# Shaping a nanobody against SdhE

The target is the FAD assembly factor SdhE from Alphaproteobacteria, possibly represented here by a single domain. The binder is a nanobody (VHH) of 118 residues.

Target sequence: MTLNIEELKRKIIYRSIYRGTKEMDILLNAFTKTIIDKLNEKELQNLLDLLTIDDGNLYKFKEGKKINLTIKENRITKLFKEYVYKK

Starting nanobody: QVQLQESGGGLVQAGGSLRLSCTTSGFTSQILGLSWFRQAPGEEREFVGRIFDDDGPTRYADSVKGRFTISRDNAKNTFYLQMNSLKTEDTAVYYCAADGFRDIKEYWGQGTQVTVSS

A model of the two together, with the target as the first chain:
Amino acid sequence: MTLNIEELKRKIIYRSIYRGTKEMDILLNAFTKTIIDKLNEKELQNLLDLLTIDDGNLYKFKEGKKINLTIKENRITKLFKEYVYKK
Amino acid sequence: QVQLQESGGGLVQAGGSLRLSCTTSGFTSQILGLSWFRQAPGEEREFVGRIFDDDGPTRYADSVKGRFTISRDNAKNTFYLQMNSLKTEDTAVYYCAADGFRDIKEYWGQGTQVTVSS
């Protein structure tokens, strides 16, 4: 099944909220909204893949801590590690 | 027209189990996923869990993790909320809600009452 760009963006935003913790919901939704309209299709898929990872592993990844999951590094993971949520 | 219908609510003793169903119909596009929410009298609606249209991980609120499981039966267009180890604080009206890929609004069921007695 092939999604067009707008459908892919809807899926990404849908996956960025209601993740189980308020702190990560706020962080990931804000990060997603900041970059989503600046991404090409491949980068949108990379963002969707990042958002599929559970919040515990994402938090550890952002902090540079050891995790039991291999996260494939790309532009999106670099942007996420550097992202600083403001308000 | 799009419809979501919850069923399976009722009265259950603490420690017991109950399975809710949400039957979907009328969607003209693939749905993004299905969410369960609950609302106790006088309180704000609370997220319970969400299952996605693909193999994304099913998500749960911390208050229900390990006790509740969401599943689906595509042949019946039905989603389930299996609730185990029920507590009195799980008493609420439970709603299912779904979004479509091309629909501009979120669709909600009418709700089903779950009452957990001690």

The site on SdhE combines helical residues (Glu7, Arg10, Lys11, Tyr14, Arg15 and Thr52) with loop residues (Met1 to Leu3, Ile17 to Gly20, and Asp54). Numbering runs sequentially along each chain and follows no antibody scheme.

All structures, and all verdicts on whether a mutation helps or harms binding, are computed rather than measured. Each step makes one mutation in the incumbent, the best nanobody so far, and is judged against it.

## The CDR1 and CDR2 loops

Q: Step 1 makes Leu32→Tyr in CDR1. What does an aromatic ring do here?

A: It is predicted to diminish binding, so the starting design remains the incumbent. Neither version can be placed reliably on the target, which leaves no contacts to explain the result.

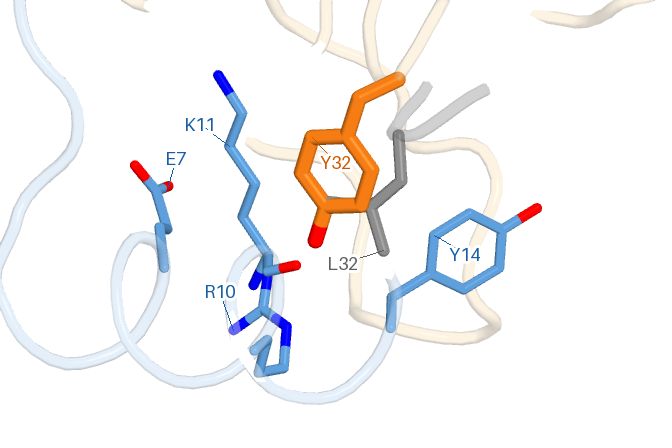
Leu32→Tyr, with the old side chain gray, the new one orange, and target Glu7, Arg10, Lys11 and Tyr14 blue. In every panel, a dashed line is a polar contact in that particular model; the text follows the consensus of the predictions, so the two can differ.

Q: How does Asp54→Gly in the nanobody's CDR2 fare in step 2?

A: Predicted binding diminishes, and the aspartate stays. Glycine removes a negative charge and loosens the backbone, but without a dependable complex neither effect can be blamed.

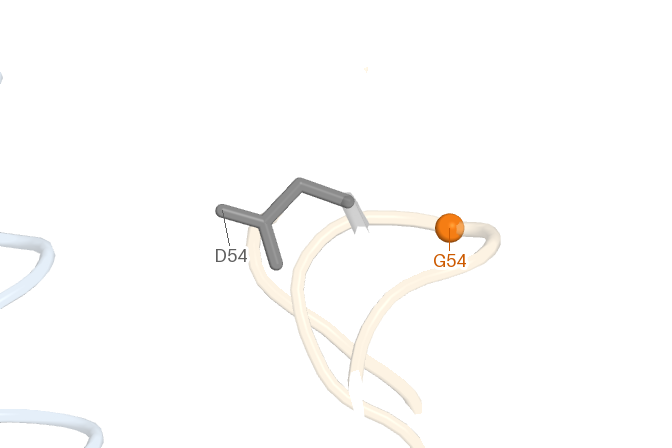
Binder Asp54→Gly, with the old binder laid onto the new pose.

Q: Step 3 swaps isomers in CDR1, Leu34→Ile. Does shape alone matter?

A: The swap is predicted to diminish binding and is dropped. Isoleucine branches closer to the backbone and may fit differently, though both complexes are too uncertain to tell.

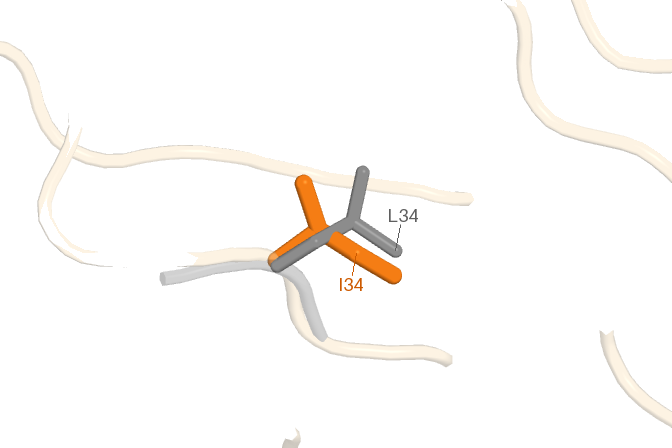
Leu34→Ile, with the old binder superimposed on the new pose.

Q: What follows from Arg50→Gly in CDR2, step 4?

A: Binding is expected to diminish, so Arg50 is retained. A long, positive side chain disappears, but there is still no trustworthy interface in which to trace its role.

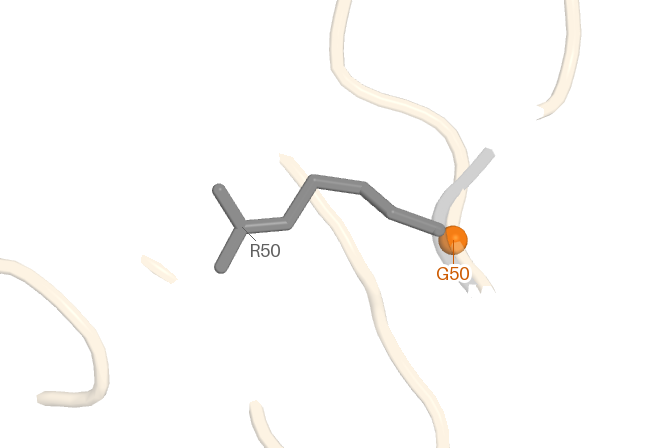
Arg50→Gly, with the old binder overlaid on the new pose.

Q: Step 5 makes the same exchange further along CDR2, Arg59→Gly. What happens?

A: This mutation is predicted to boost binding, and the variant becomes the incumbent. The nanobody now has a credible placement, with Gly59 just grazing target Tyr18, Arg19 and Gly20. The arginine may have crowded this loop or repelled target Arg19.

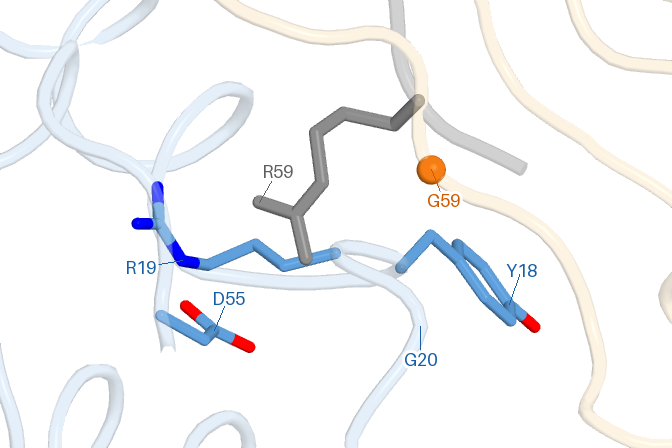
Arg59→Gly with target Tyr18, Arg19, Gly20 and Asp55.

## Around target Tyr14 and Lys11

Q: In step 6, what is the effect of Asp99→Val in CDR3?

A: Valine boosts predicted binding and is carried forward. Asp99 lay against target Tyr14, whereas Val99 only brushes it in this model. Since contact does not increase, the benefit may come from removing a charge that is costly to shield from water beside an aromatic ring.

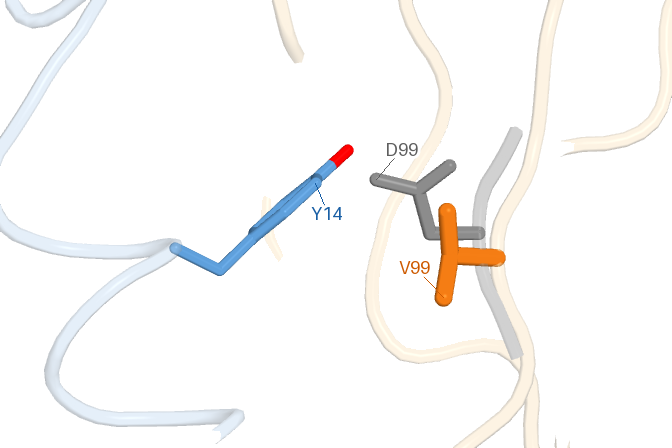
Asp99→Val beside target Tyr14.

Q: Step 7 tries Asp53→Gly in CDR2. How does it compare?

A: It is predicted to diminish binding sharply, and the incumbent stands. Asp53 formed a salt bridge with target Lys11, and the glycine variant has no reliable placement. That charge pair probably helps to position the loop.

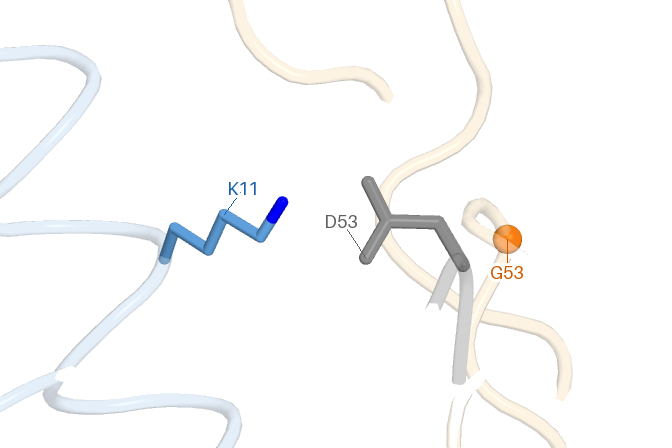
Asp53→Gly and target Lys11, with the variant laid onto the earlier design's pose.

Q: What about Phe52→Asp in CDR2, step 8?

A: Predicted binding is greatly diminished, so Phe52 stays. Its ring rested against target Tyr14 and Arg15, while with aspartate the whole complex becomes uncertain. An acid might seem a natural partner for arginine, but this spot appears to need a broad nonpolar surface.

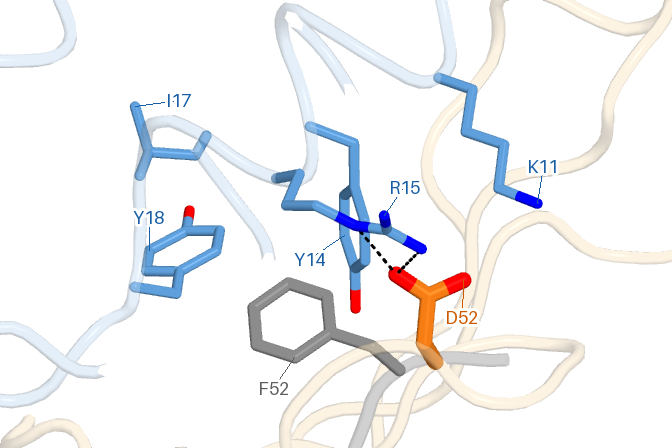
Phe52→Asp with target Lys11, Tyr14, Arg15, Ile17 and Tyr18.

Q: Step 9 makes Phe52→Leu. How does an aliphatic side chain fare?

A: Leucine is also predicted to diminish binding, though less severely, and is set aside. It keeps the contact with target Tyr14 but loses Arg15, as does binder Asp54.

Hydrogen bonds shift too. Those from the binder's Gly33 backbone and Arg50 to target Tyr14 disappear, Ser35 gains one to that tyrosine, and Arg50 bonds instead to the target backbone at Tyr14 and Ile17. Together, steps 8 and 9 suggest that hydrophobicity does part of the job, while the ring is needed to span both Tyr14 and Arg15.

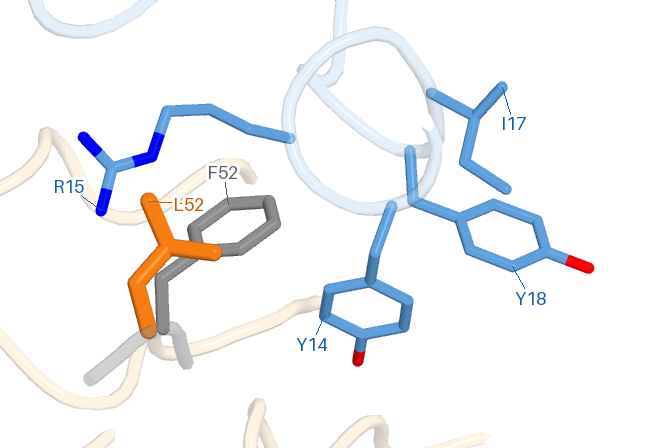
Phe52→Leu with target Tyr14, Arg15, Ile17 and Tyr18.

Q: What does Gly33→Phe in CDR1 do in step 10?

A: Binding is expected to diminish steeply, and glycine is kept. The Gly33 backbone made a hydrogen bond to target Tyr14, whereas the mutant cannot be positioned with confidence. A bulky ring plausibly prevents such a close approach.

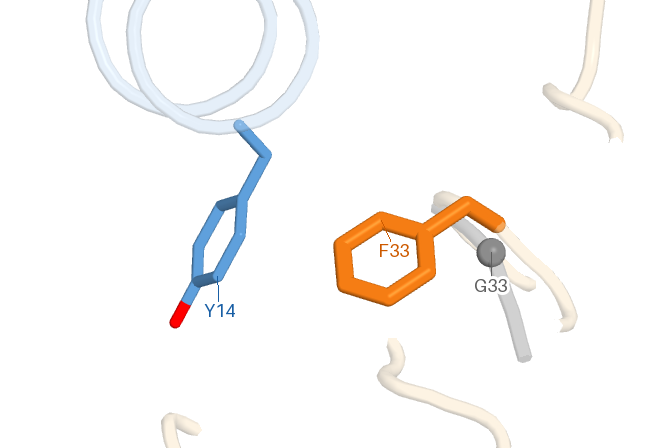
Gly33→Phe beside target Tyr14.

## The target's N-terminal stretch and the patch at Arg15 and Thr52

Q: Step 11 introduces Phe101→Gln in CDR3. What comes of trading a ring for an amide?

A: The trade is predicted to boost binding, and Gln101 joins Gly59 and Val99 in the incumbent. Phe101 touched target Leu3 and Lys11, and its backbone hydrogen-bonded to Arg10. Glutamine keeps only the Leu3 contact, while binder Arg50 gains a hydrogen bond to the backbone of target Tyr14. A flexible, polar side chain may suit these charged surroundings better than a ring does.

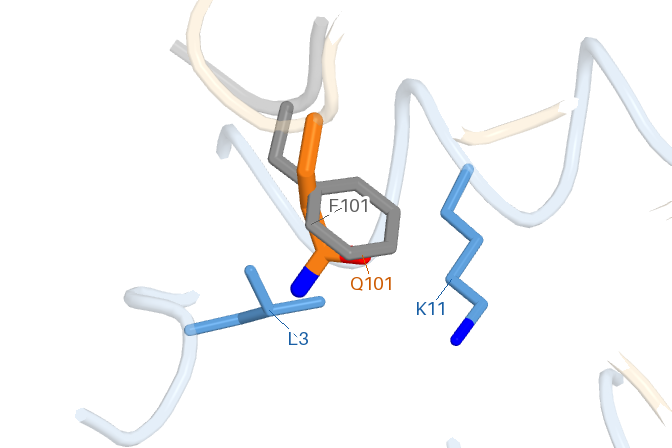
Phe101→Gln with target Leu3 and Lys11.

Q: Step 12 applies Leu32→Tyr to this incumbent. What happens in this setting?

A: It strongly diminishes predicted binding, so leucine remains. Both side chains sit against target Lys11 and Tyr14, but their neighbours respond differently. With tyrosine, binder Gln101 leaves target Leu3 and hydrogen-bonds to Lys11, and binder Asp54 loses its packing against target Arg15 and Thr52. The larger ring may nudge the other loops out of place.

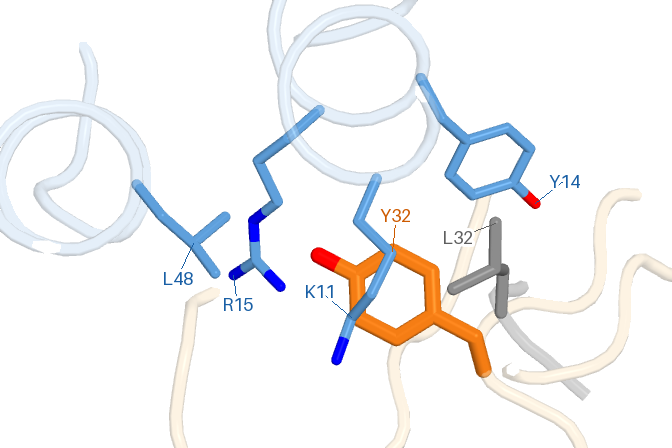
Leu32→Tyr with target Lys11, Tyr14, Arg15 and Leu48.

Q: How does CDR2 respond to Gly56→Ser in step 13?

A: This small addition is predicted to diminish binding greatly and is discarded. Gly56 skimmed target Arg15 and Thr52, and serine skims these plus Leu51. Meanwhile, binder Asp54 no longer nestles against target Arg15 and Thr52. Glycine may permit a turn or a close fit that serine disturbs.

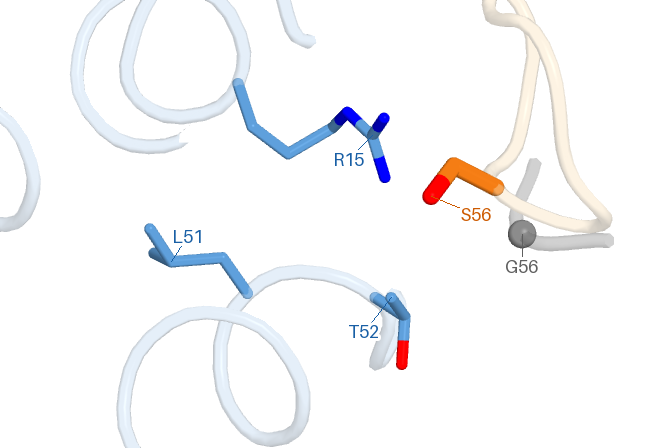
Gly56→Ser with target Arg15, Leu51 and Thr52.

Q: Step 14 tests Gln101→Tyr in CDR3. What does a ring with a hydroxyl do?

A: Modelled binding diminishes markedly, and Gln101 holds its place. Where glutamine touched only target Leu3, tyrosine also reaches Glu7 and Lys11, and its backbone bonds to Arg10. Binder Leu32 gains contact with target Arg10, and the Leu34 backbone bonds to target Tyr14.

These added contacts do not explain the loss. Both aromatic residues tried here rank below glutamine, a reminder that more contact need not mean a better design.

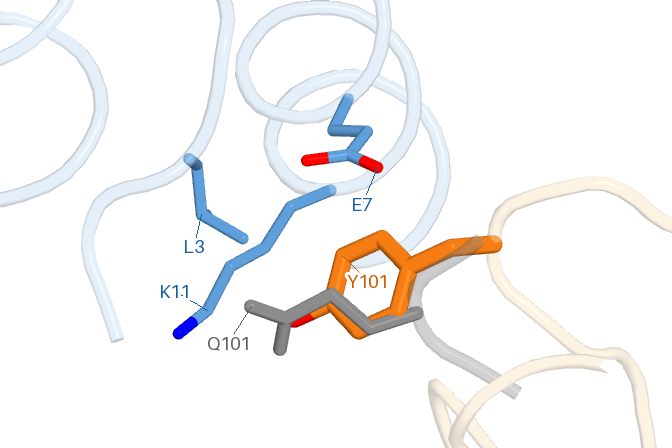
Gln101→Tyr with target Leu3, Glu7 and Lys11.

## CDR2 and CDR1 along the target helix

Q: What is the outcome of Asp53→Thr in CDR2, step 15?

A: Threonine is predicted to diminish binding, leaving the incumbent unchanged. Position 53 loses its salt bridge to target Lys11 and makes no lasting contact. Binder Asp54 takes over the bridge but gives up its packing against target Arg15 and Thr52. The two aspartates seem to have separate jobs that one cannot cover alone.

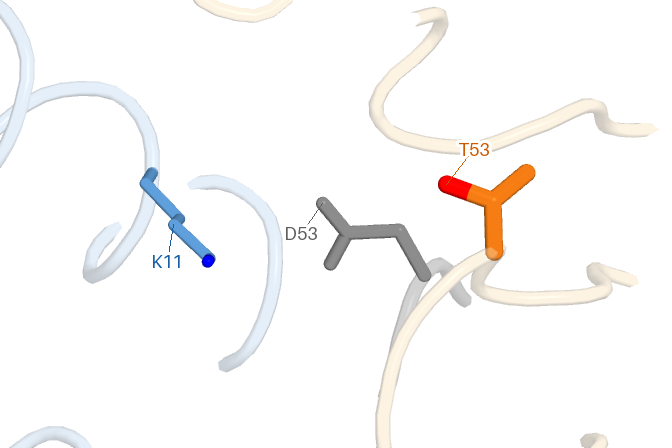
Asp53→Thr with target Lys11.

Q: Step 16 makes Leu34→Phe in CDR1. How does a larger hydrophobic residue fare?

A: Expected binding is heavily diminished, and Leu34 is kept. Either residue makes only glancing contact with target Tyr14, yet with phenylalanine binder Asp54 loses its packing against target Arg15 and Thr52. Since isoleucine also ranked lower, leucine's particular shape may support the loops from within the nanobody.

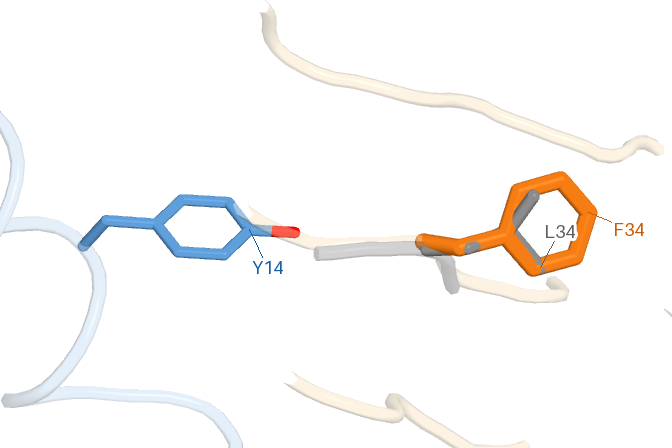
Leu34→Phe with target Tyr14.

## The interface as a whole

The best design carries Arg59→Gly, Asp99→Val and Phe101→Gln. Together they are predicted to boost binding greatly over the start, and the interface is modelled with moderate confidence.

Best design: QVQLQESGGGLVQAGGSLRLSCTTSGFTSQILGLSWFRQAPGEEREFVGRIFDDDGPTGYADSVKGRFTISRDNAKNTFYLQMNSLKTEDTAVYYCAAVGQRDIKEYWGQGTQVTVSS

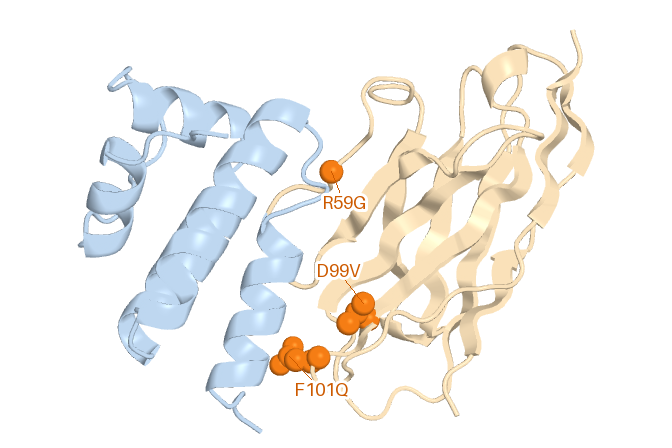
The whole complex, with the target pale blue, the binder pale orange, and side chains that differ from the start as orange spheres.

The predictions favor a binder that surrounds target Tyr14 with well-fitted nonpolar side chains: leucine at 32, phenylalanine at 52 and valine at 99, which rests against the tyrosine in the final model. The Gly33 backbone and Arg50 add hydrogen bonds to it. Arg50 also joins framework Phe37 and Phe47 around target Tyr18.

For the target's basic residues, they favor two acids in CDR2, with Asp53 pairing with target Lys11 and Asp54 with target Arg15. Further out, binder Arg102 pairs with target Glu7 and touches Met1, binder Pro57 meets target Asp54, and binder Lys65 bonds to the backbone of target Gly20. These outer positions and the framework phenylalanines were not varied, so their preferences are untested.

Elsewhere, the predictions favor glycine at binder positions 56 and 59, leucine at 34 and glutamine at 101. They argue against aromatic rings at 32, 33, 34 and 101, aspartate at 52 or 99, and arginine at 59. They also disfavor mutations that loosen binder Asp54 from target Arg15 and Thr52, a loss shared by several lower-ranked variants.